# Fitting a Minibinder to HapK

How does a small protein grip a surface where greasy side chains lie among acids and bases? It has to cover the hydrocarbon while leaving each charge either a partner or access to water. That is the problem facing a 66-residue minibinder against the REDY-like protein HapK from Amnibacterium.

The target sequence: MLRAVYVRTLKEGVTDDEYIDAWMPEGTAREDYPARVTVSHSTVDERSTVTVFEFEGDPEHVLDDLGALVRPDWRDRVGALVEHTDVETIFVETVSYGSVEAPASA

The starting binder: SESFWQSLARKALEQFMSPDSAVRFFIQQVKYRGVKAEEEKEDVLKFAREYFSPEDVERVRKVLEQ

Predicted complex (target, then binder):
């Protein structure tokens, strides 16, 4: 399991929909997205967000896999909405244990 | 055809907002693959010089010396 993690401080007034639209490929509905994605906001600074892309693979192909998940011009479009990026890196899951109750679905 | 290290450096710069993030990813791949052969070290440095700043190339050189 690989996780591409982006911690970004959004410009004031940027909504989740504006942010997601900046990197989401055109013509792809969120329910049809070919990976699991989460966007979360800090409980102490709502402009601080973390985006996590979860996917199977190995590090040799990860950059190609990520490139396929976003629109080609995502850097410019995201850059226009972001004050700064604090973290951007890829993690390999090495340990997984425990269980939690799934969050209530809508 | 493009070498592994050339492709990695180019794609890292395409998939990260910051050059620092790209070179960190590149360095982690150098460590992960355990680059030992002198020919491969020369390739790593050749393409690091092509894509990264001199300061970041020095970071790569230090990793290769370990």
């Amino acid at each position: 399991m690989l996780r591409a993690v982006y911690v970004r401080t959004l410009k004031e007034g940027v909504t989740d929909d504006e942010y997601i639209d900046a990197w989401m490929p055109e013509g792809t509905a969120r329910e049809d997205y070919p990976a699991r994605v989460t966007v979360s906001h800090s409980t102490v600074d709502e402009r601080s967000t973390v985006t996590v892309f979860e996917f199977e693979g190995d590090p040799e192909h990860v950059l190609d896999d990520l490139g396929a998940l976003v629109r080609p011009d995502w850097r410019d479009r995201v850059g226009a909405l972001v004050e700064h990026t604090d973290v951007e890196t890829i993690f390999v899951e090495t340990v997984s244990y425990g269980s939690v109750e799934a969050p209530a679905s809508a | 055809s493009e070498s592994f290290w050339q492709s990695l450096a180019r794609k890292a710069l395409e998939q990260f907002m910051s050059p620092d993030s790209a070179v960190r990813f590149f360095i982690q791949q150098v460590k992960y693959r355990g680059v030992k052969a002198e020919e491969e070290k020369e390739d790593v440095l050749k393409f690091a010089r092509e894509y990264f700043s001199p300061e970041d190339v020095e970071r790569v050189r230090k990793v290769l010396e370990q």

All structures here, and all verdicts on binding, are computed rather than measured. Each mutant is built from the working design, the best binder so far, and compared with it.

## The binder's helices

The starting design has no reliably modelled position on HapK, and so no contacts to inspect. What happens if we change lysine 11 to arginine and alanine 12 to glutamine in its first helix? The mutant is predicted to bind more weakly, and both substitutions are dropped. Its position is also uncertain, so contacts offer no explanation.

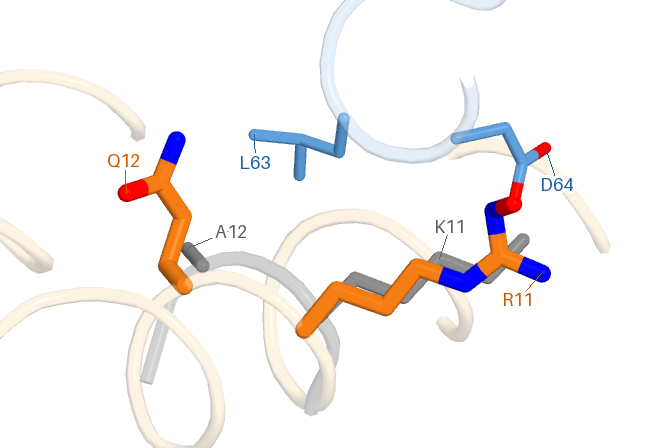
Lysine 11 to arginine and alanine 12 to glutamine, with old side chains gray, new ones orange, and target residues Leu63 and Asp64 blue. In every panel, a dashed line is a polar contact in that particular model; only those that persist from model to model count as bonds in the text.

What about glutamine 29 to methionine, in the second helix? This mutant is predicted to bind far more tightly and becomes the working design. Met29 rests against Pro59 and Glu60 in a target loop, where a nonpolar side chain may settle more readily than an amide.

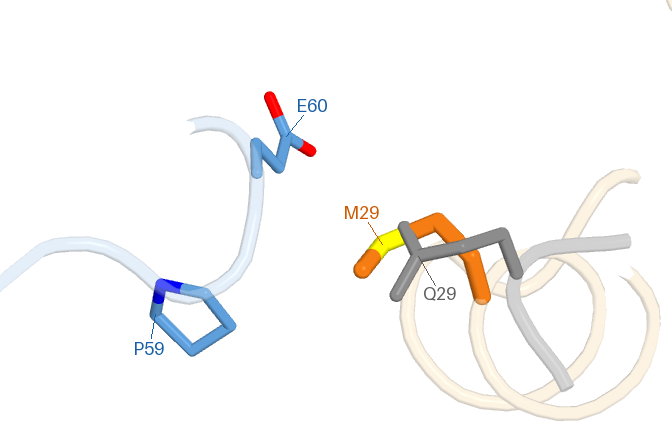
Glutamine 29 to methionine, beside target Pro59 and Glu60.

The binder's Phe4, in the first helix, also lies against target Glu60. What does phenylalanine 4 to methionine do? Predicted binding is far weaker, so Phe4 stays. The mutant cannot be placed reliably, which suggests that a flexible chain is a poor stand-in for the flat ring.

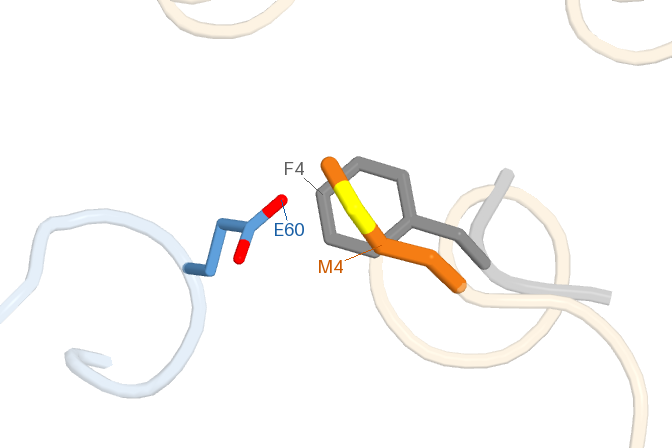
Phenylalanine 4 to methionine, beside target Glu60.

## The binder's loop and first helix

In the binder's loop, Met17 touches target Arg75 and Val78, and its backbone hydrogen-bonds to Arg75 and Glu88. How does methionine 17 to phenylalanine fare? The mutant is predicted to bind more tightly and is carried forward. The backbone bond to Glu88 remains, and the ring meets target Arg8, Trp74, Arg75, Val78 and Gly79, probably filling this pocket more completely. Hydrogen bonds also appear from the binder's Glu14 backbone to target Arg75, and from its Gln15 to target Tyr6.

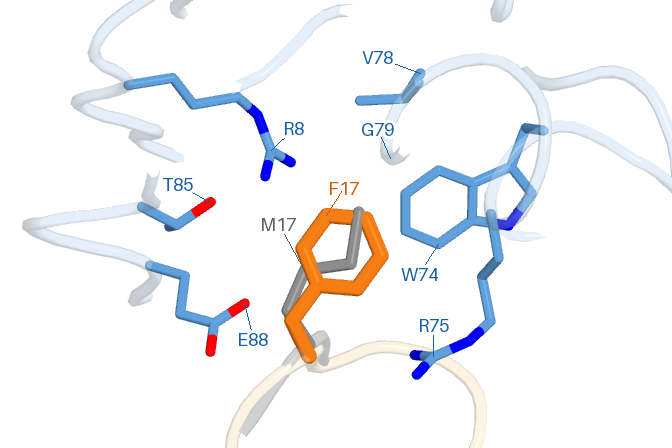
Methionine 17 to phenylalanine, among target Arg8, Trp74, Arg75, Val78, Gly79 and Glu88.

The binder's Lys11 lies along target Leu63 and Asp64, forming a salt bridge with the latter. What of lysine 11 to arginine alone? The mutant is expected to bind more weakly and is set aside. Arginine keeps the bridge and hydrogen-bonds to the Leu63 backbone, but no longer nestles against Asp64. Perhaps its broad tip fits less well.

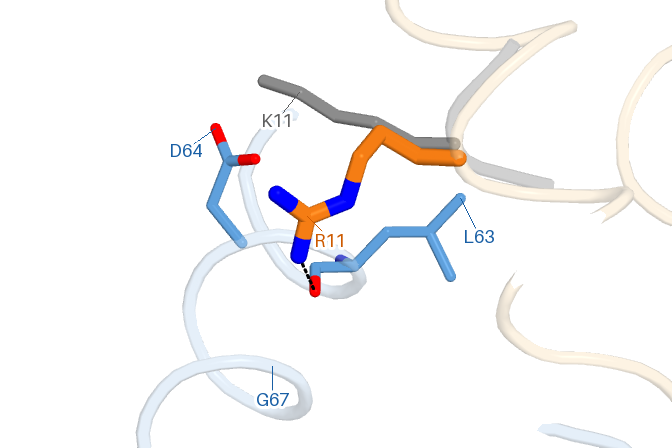
Lysine 11 to arginine, near target Leu63, Asp64 and Gly67.

Back at the ring against target Glu60, what follows from phenylalanine 4 to isoleucine? Modelled binding weakens, and Phe4 is retained. Ile4 makes no lasting contact, and the binder's Met29 loses touch with Glu60 too. A short, branched side chain likely lacks the ring's reach.

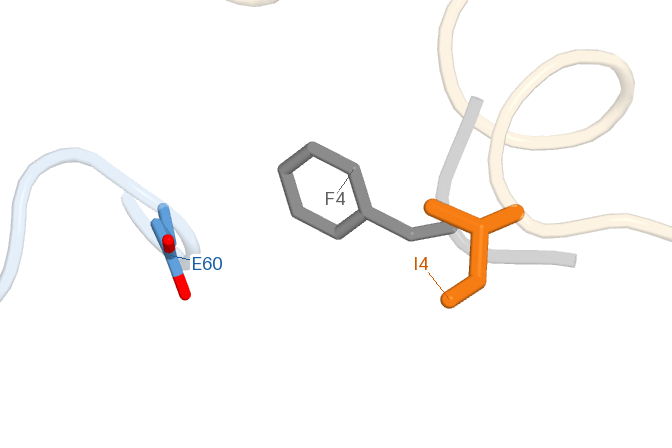
Phenylalanine 4 to isoleucine, beside target Glu60.

Leu8, in the binder's first helix, grazes target Leu63. What would you expect from leucine 8 to aspartate? The mutant is predicted to bind far more weakly and is discarded. No dependable arrangement of the complex emerges. Plausibly, a carboxylate is costly so near the target's oily Leu63 and acidic Asp64.

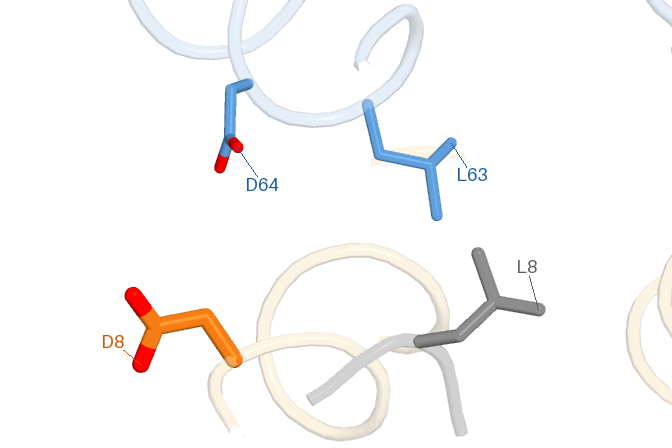
Leucine 8 to aspartate, laid onto the earlier design's pose near target Leu63 and Asp64.

Consider again the binder's Lys11, touching target Leu63 and paired with Asp64. How does lysine 11 to methionine turn out? Computed binding is far weaker, so lysine stays. Methionine touches both target residues but cannot form the salt bridge, and this particular side chain seems to offer nothing in compensation.

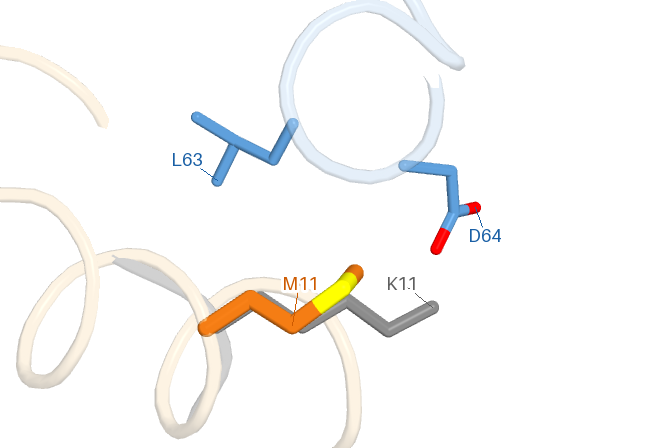
Lysine 11 to methionine, beside target Leu63 and Asp64.

The binder's Phe17 occupies the pocket around target Trp74 and Val78. What if we add a hydroxyl, changing phenylalanine 17 to tyrosine? The mutant is predicted to bind far more weakly and is rejected. Its placement becomes uncertain, so we can only infer that the pocket accommodates the polar tip poorly.

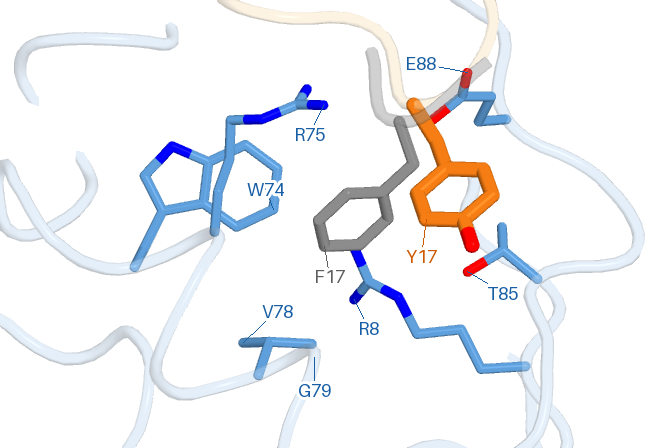
Phenylalanine 17 to tyrosine, among target Arg8, Trp74, Arg75, Val78 and Gly79.

Late in the binder's first helix, Glu14 bonds through its backbone to target Arg75. What comes of glutamate 14 to arginine? Predicted binding falls steeply, and Glu14 is kept. Arg14 only brushes Arg75, possibly because like charges repel. Its binder neighbors rearrange: Phe16 gains contact with target Leu63 and Leu66, while Gln15 trades its bond to target Tyr6 for a backbone bond to Trp74.

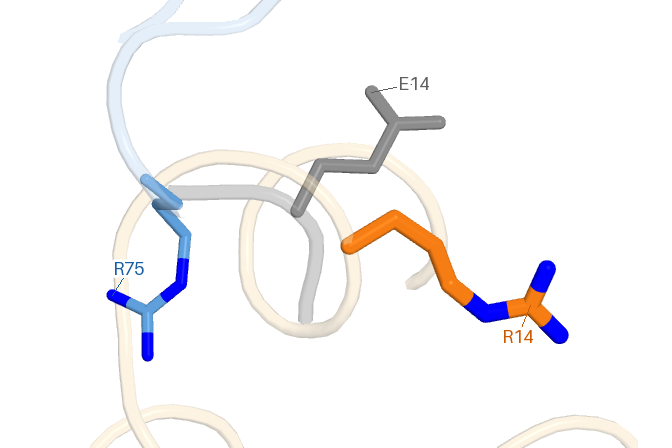
Glutamate 14 to arginine, beside target Arg75.

## Around the target's Glu60 and Leu63

The binder's Phe4 still leans on target Glu60. How does phenylalanine 4 to tyrosine compare? This mutant is predicted to bind more tightly and takes over as the working design. Tyr4 preserves the ring contact and adds a hydrogen bond to the Glu60 backbone. Here the hydroxyl finds a partner, which probably explains the gain.

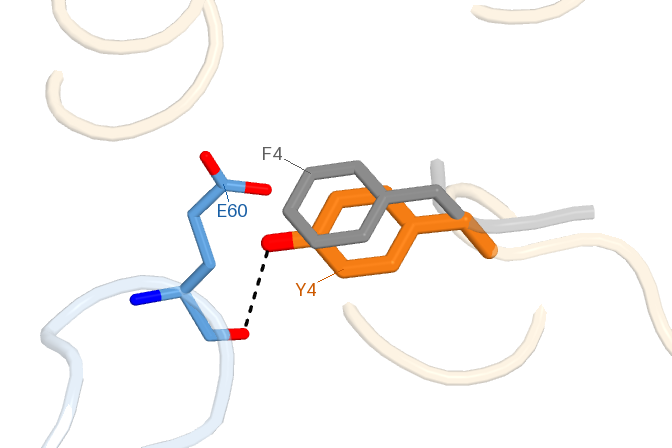
Phenylalanine 4 to tyrosine, beside target Glu60.

In the binder's second helix, Phe25 touches target Val62, Leu63 and Ile90, while Gln28 has no persistent partner. What do phenylalanine 25 to histidine and glutamine 28 to glutamate do together? The mutant is expected to bind more tightly, and both are kept. His25 touches only Leu63, which the binder's Phe16 now also reaches, and Glu28 remains unengaged. These contacts do not clearly explain the gain, and neither substitution can claim it alone.

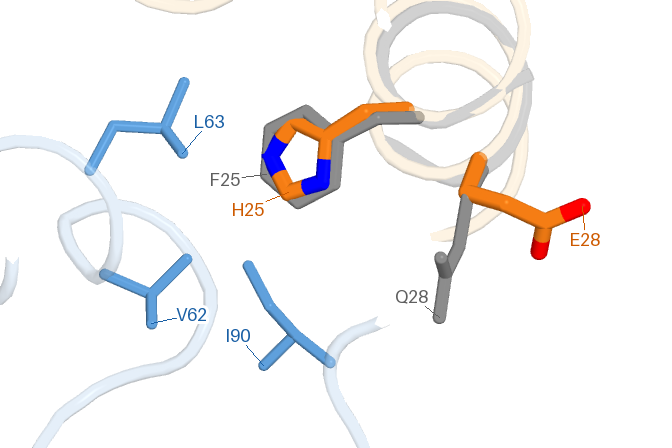
Phenylalanine 25 to histidine and glutamine 28 to glutamate, with target Val62, Leu63 and Ile90.

## From the target's Leu63 to its Glu88

The binder's Gln15 now rests on target Leu63 and Leu66, with Phe17 in its pocket. What if we combine glutamine 15 to valine with phenylalanine 17 to tyrosine? The mutant is predicted to bind far more weakly, and neither is adopted. Val15 gains a backbone bond to target Tyr6 but leaves Leu63, while Tyr17 loses target Arg8 and Val78. Tyrosine's earlier result makes it a suspect, though valine may contribute.

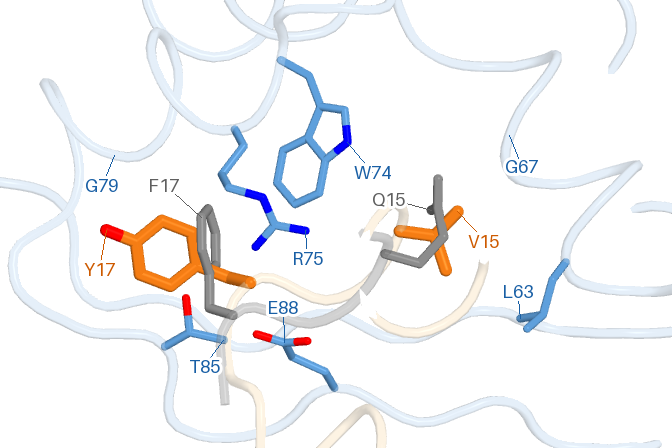
Glutamine 15 to valine and phenylalanine 17 to tyrosine, near target Leu63, Trp74, Arg75 and Glu88.

The binder's Lys11 still touches target Leu63 and bridges to Asp64. What about lysine 11 to leucine? Predicted binding is about the same, and the working design keeps lysine. Leucine touches both residues without a salt bridge, so the bridge appears dispensable here. Its branched shape may fit better than methionine did, but their contacts look alike, and the binder has changed in between.

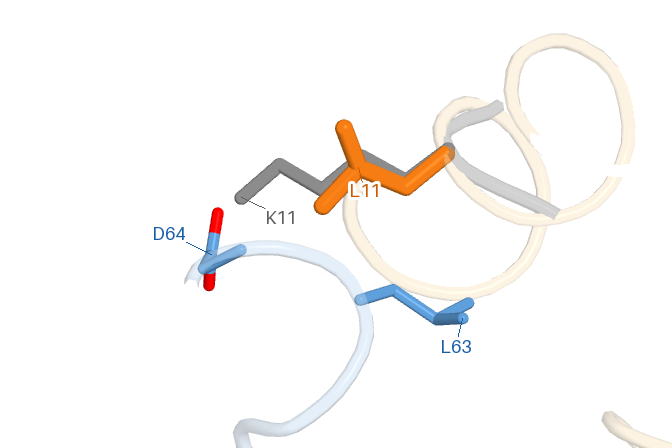
Lysine 11 to leucine, beside target Leu63 and Asp64.

Like the pocket-filling Phe17, the binder's Ser18 bonds through its backbone to target Glu88. How do phenylalanine 17 to methionine and serine 18 to arginine fare? The mutant is modelled as binding more weakly and is dropped. Arg18 reaches target Thr85 and the Asp86 backbone, but Met17 misses target Arg8, Val78 and Gly79. The emptier pocket probably outweighs the additions.

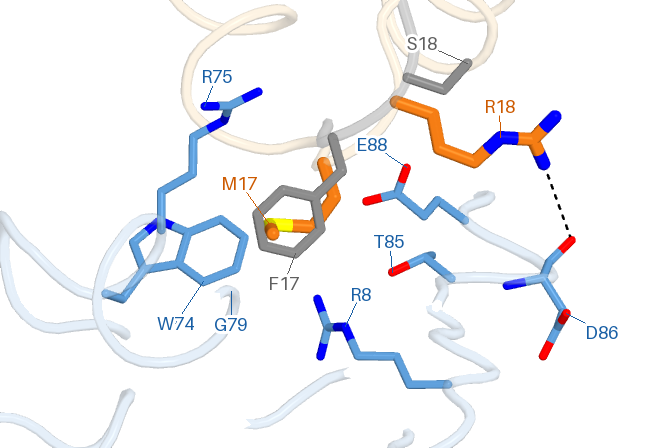
Phenylalanine 17 to methionine and serine 18 to arginine, near target Trp74, Arg75, Thr85, Asp86 and Glu88.

And phenylalanine 17 to serine, at that same pocket around target Trp74? The mutant is predicted to bind far more weakly, so phenylalanine remains. Serine hydrogen-bonds to target Glu88 through both backbone and side chain, but this apparently cannot repay the loss of the ring's packing.

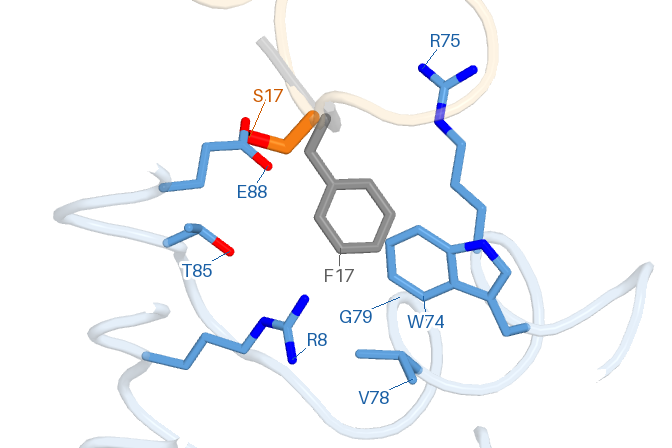
Phenylalanine 17 to serine, among target Arg8, Trp74, Arg75, Val78 and Glu88.

## The whole interface

The best design carries Tyr4, Phe17, His25, Glu28 and Met29. It is predicted to bind far more tightly than the start, with a confidently modelled interface.

Its sequence: SESYWQSLARKALEQFFSPDSAVRHFIEMVKYRGVKAEEEKEDVLKFAREYFSPEDVERVRKVLEQ

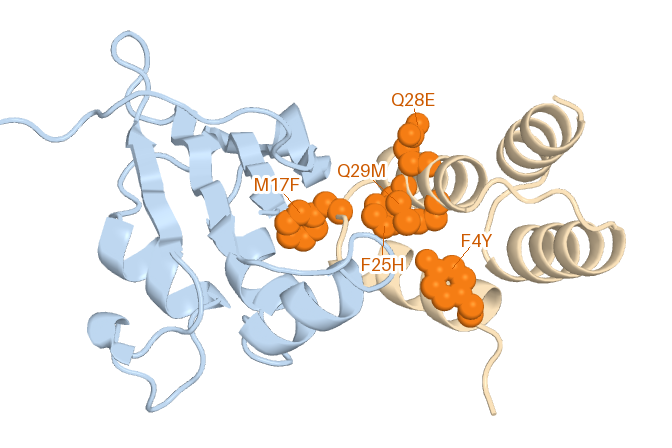
The final complex, with the target pale blue, the binder pale orange, and side chains that differ from the start as orange spheres.

So what does HapK want? The predictions favor phenylalanine at binder position 17, filling the pocket around target Trp74 and Val78, while the neighboring binder backbone bonds to target Arg75 and Glu88. At position 4 they favor an aromatic ring, preferably tyrosine, against target Glu60.

The binder's Leu8, Lys11, Gln15, Phe16 and His25 cover target Leu63, with leucine serving about equally at 11. His25 is supported only together with Glu28. Methionine is favored over glutamine at 29, although in the final model the second helix meets the target's Pro59–Glu60 loop through Tyr32 and Arg33 instead.

The predictions argue against methionine or isoleucine at binder position 4, aspartate at 8, arginine or methionine at 11, arginine at 14, and tyrosine, methionine or serine at 17. They favor an extra hydrogen bond where it comes with the existing packing intact.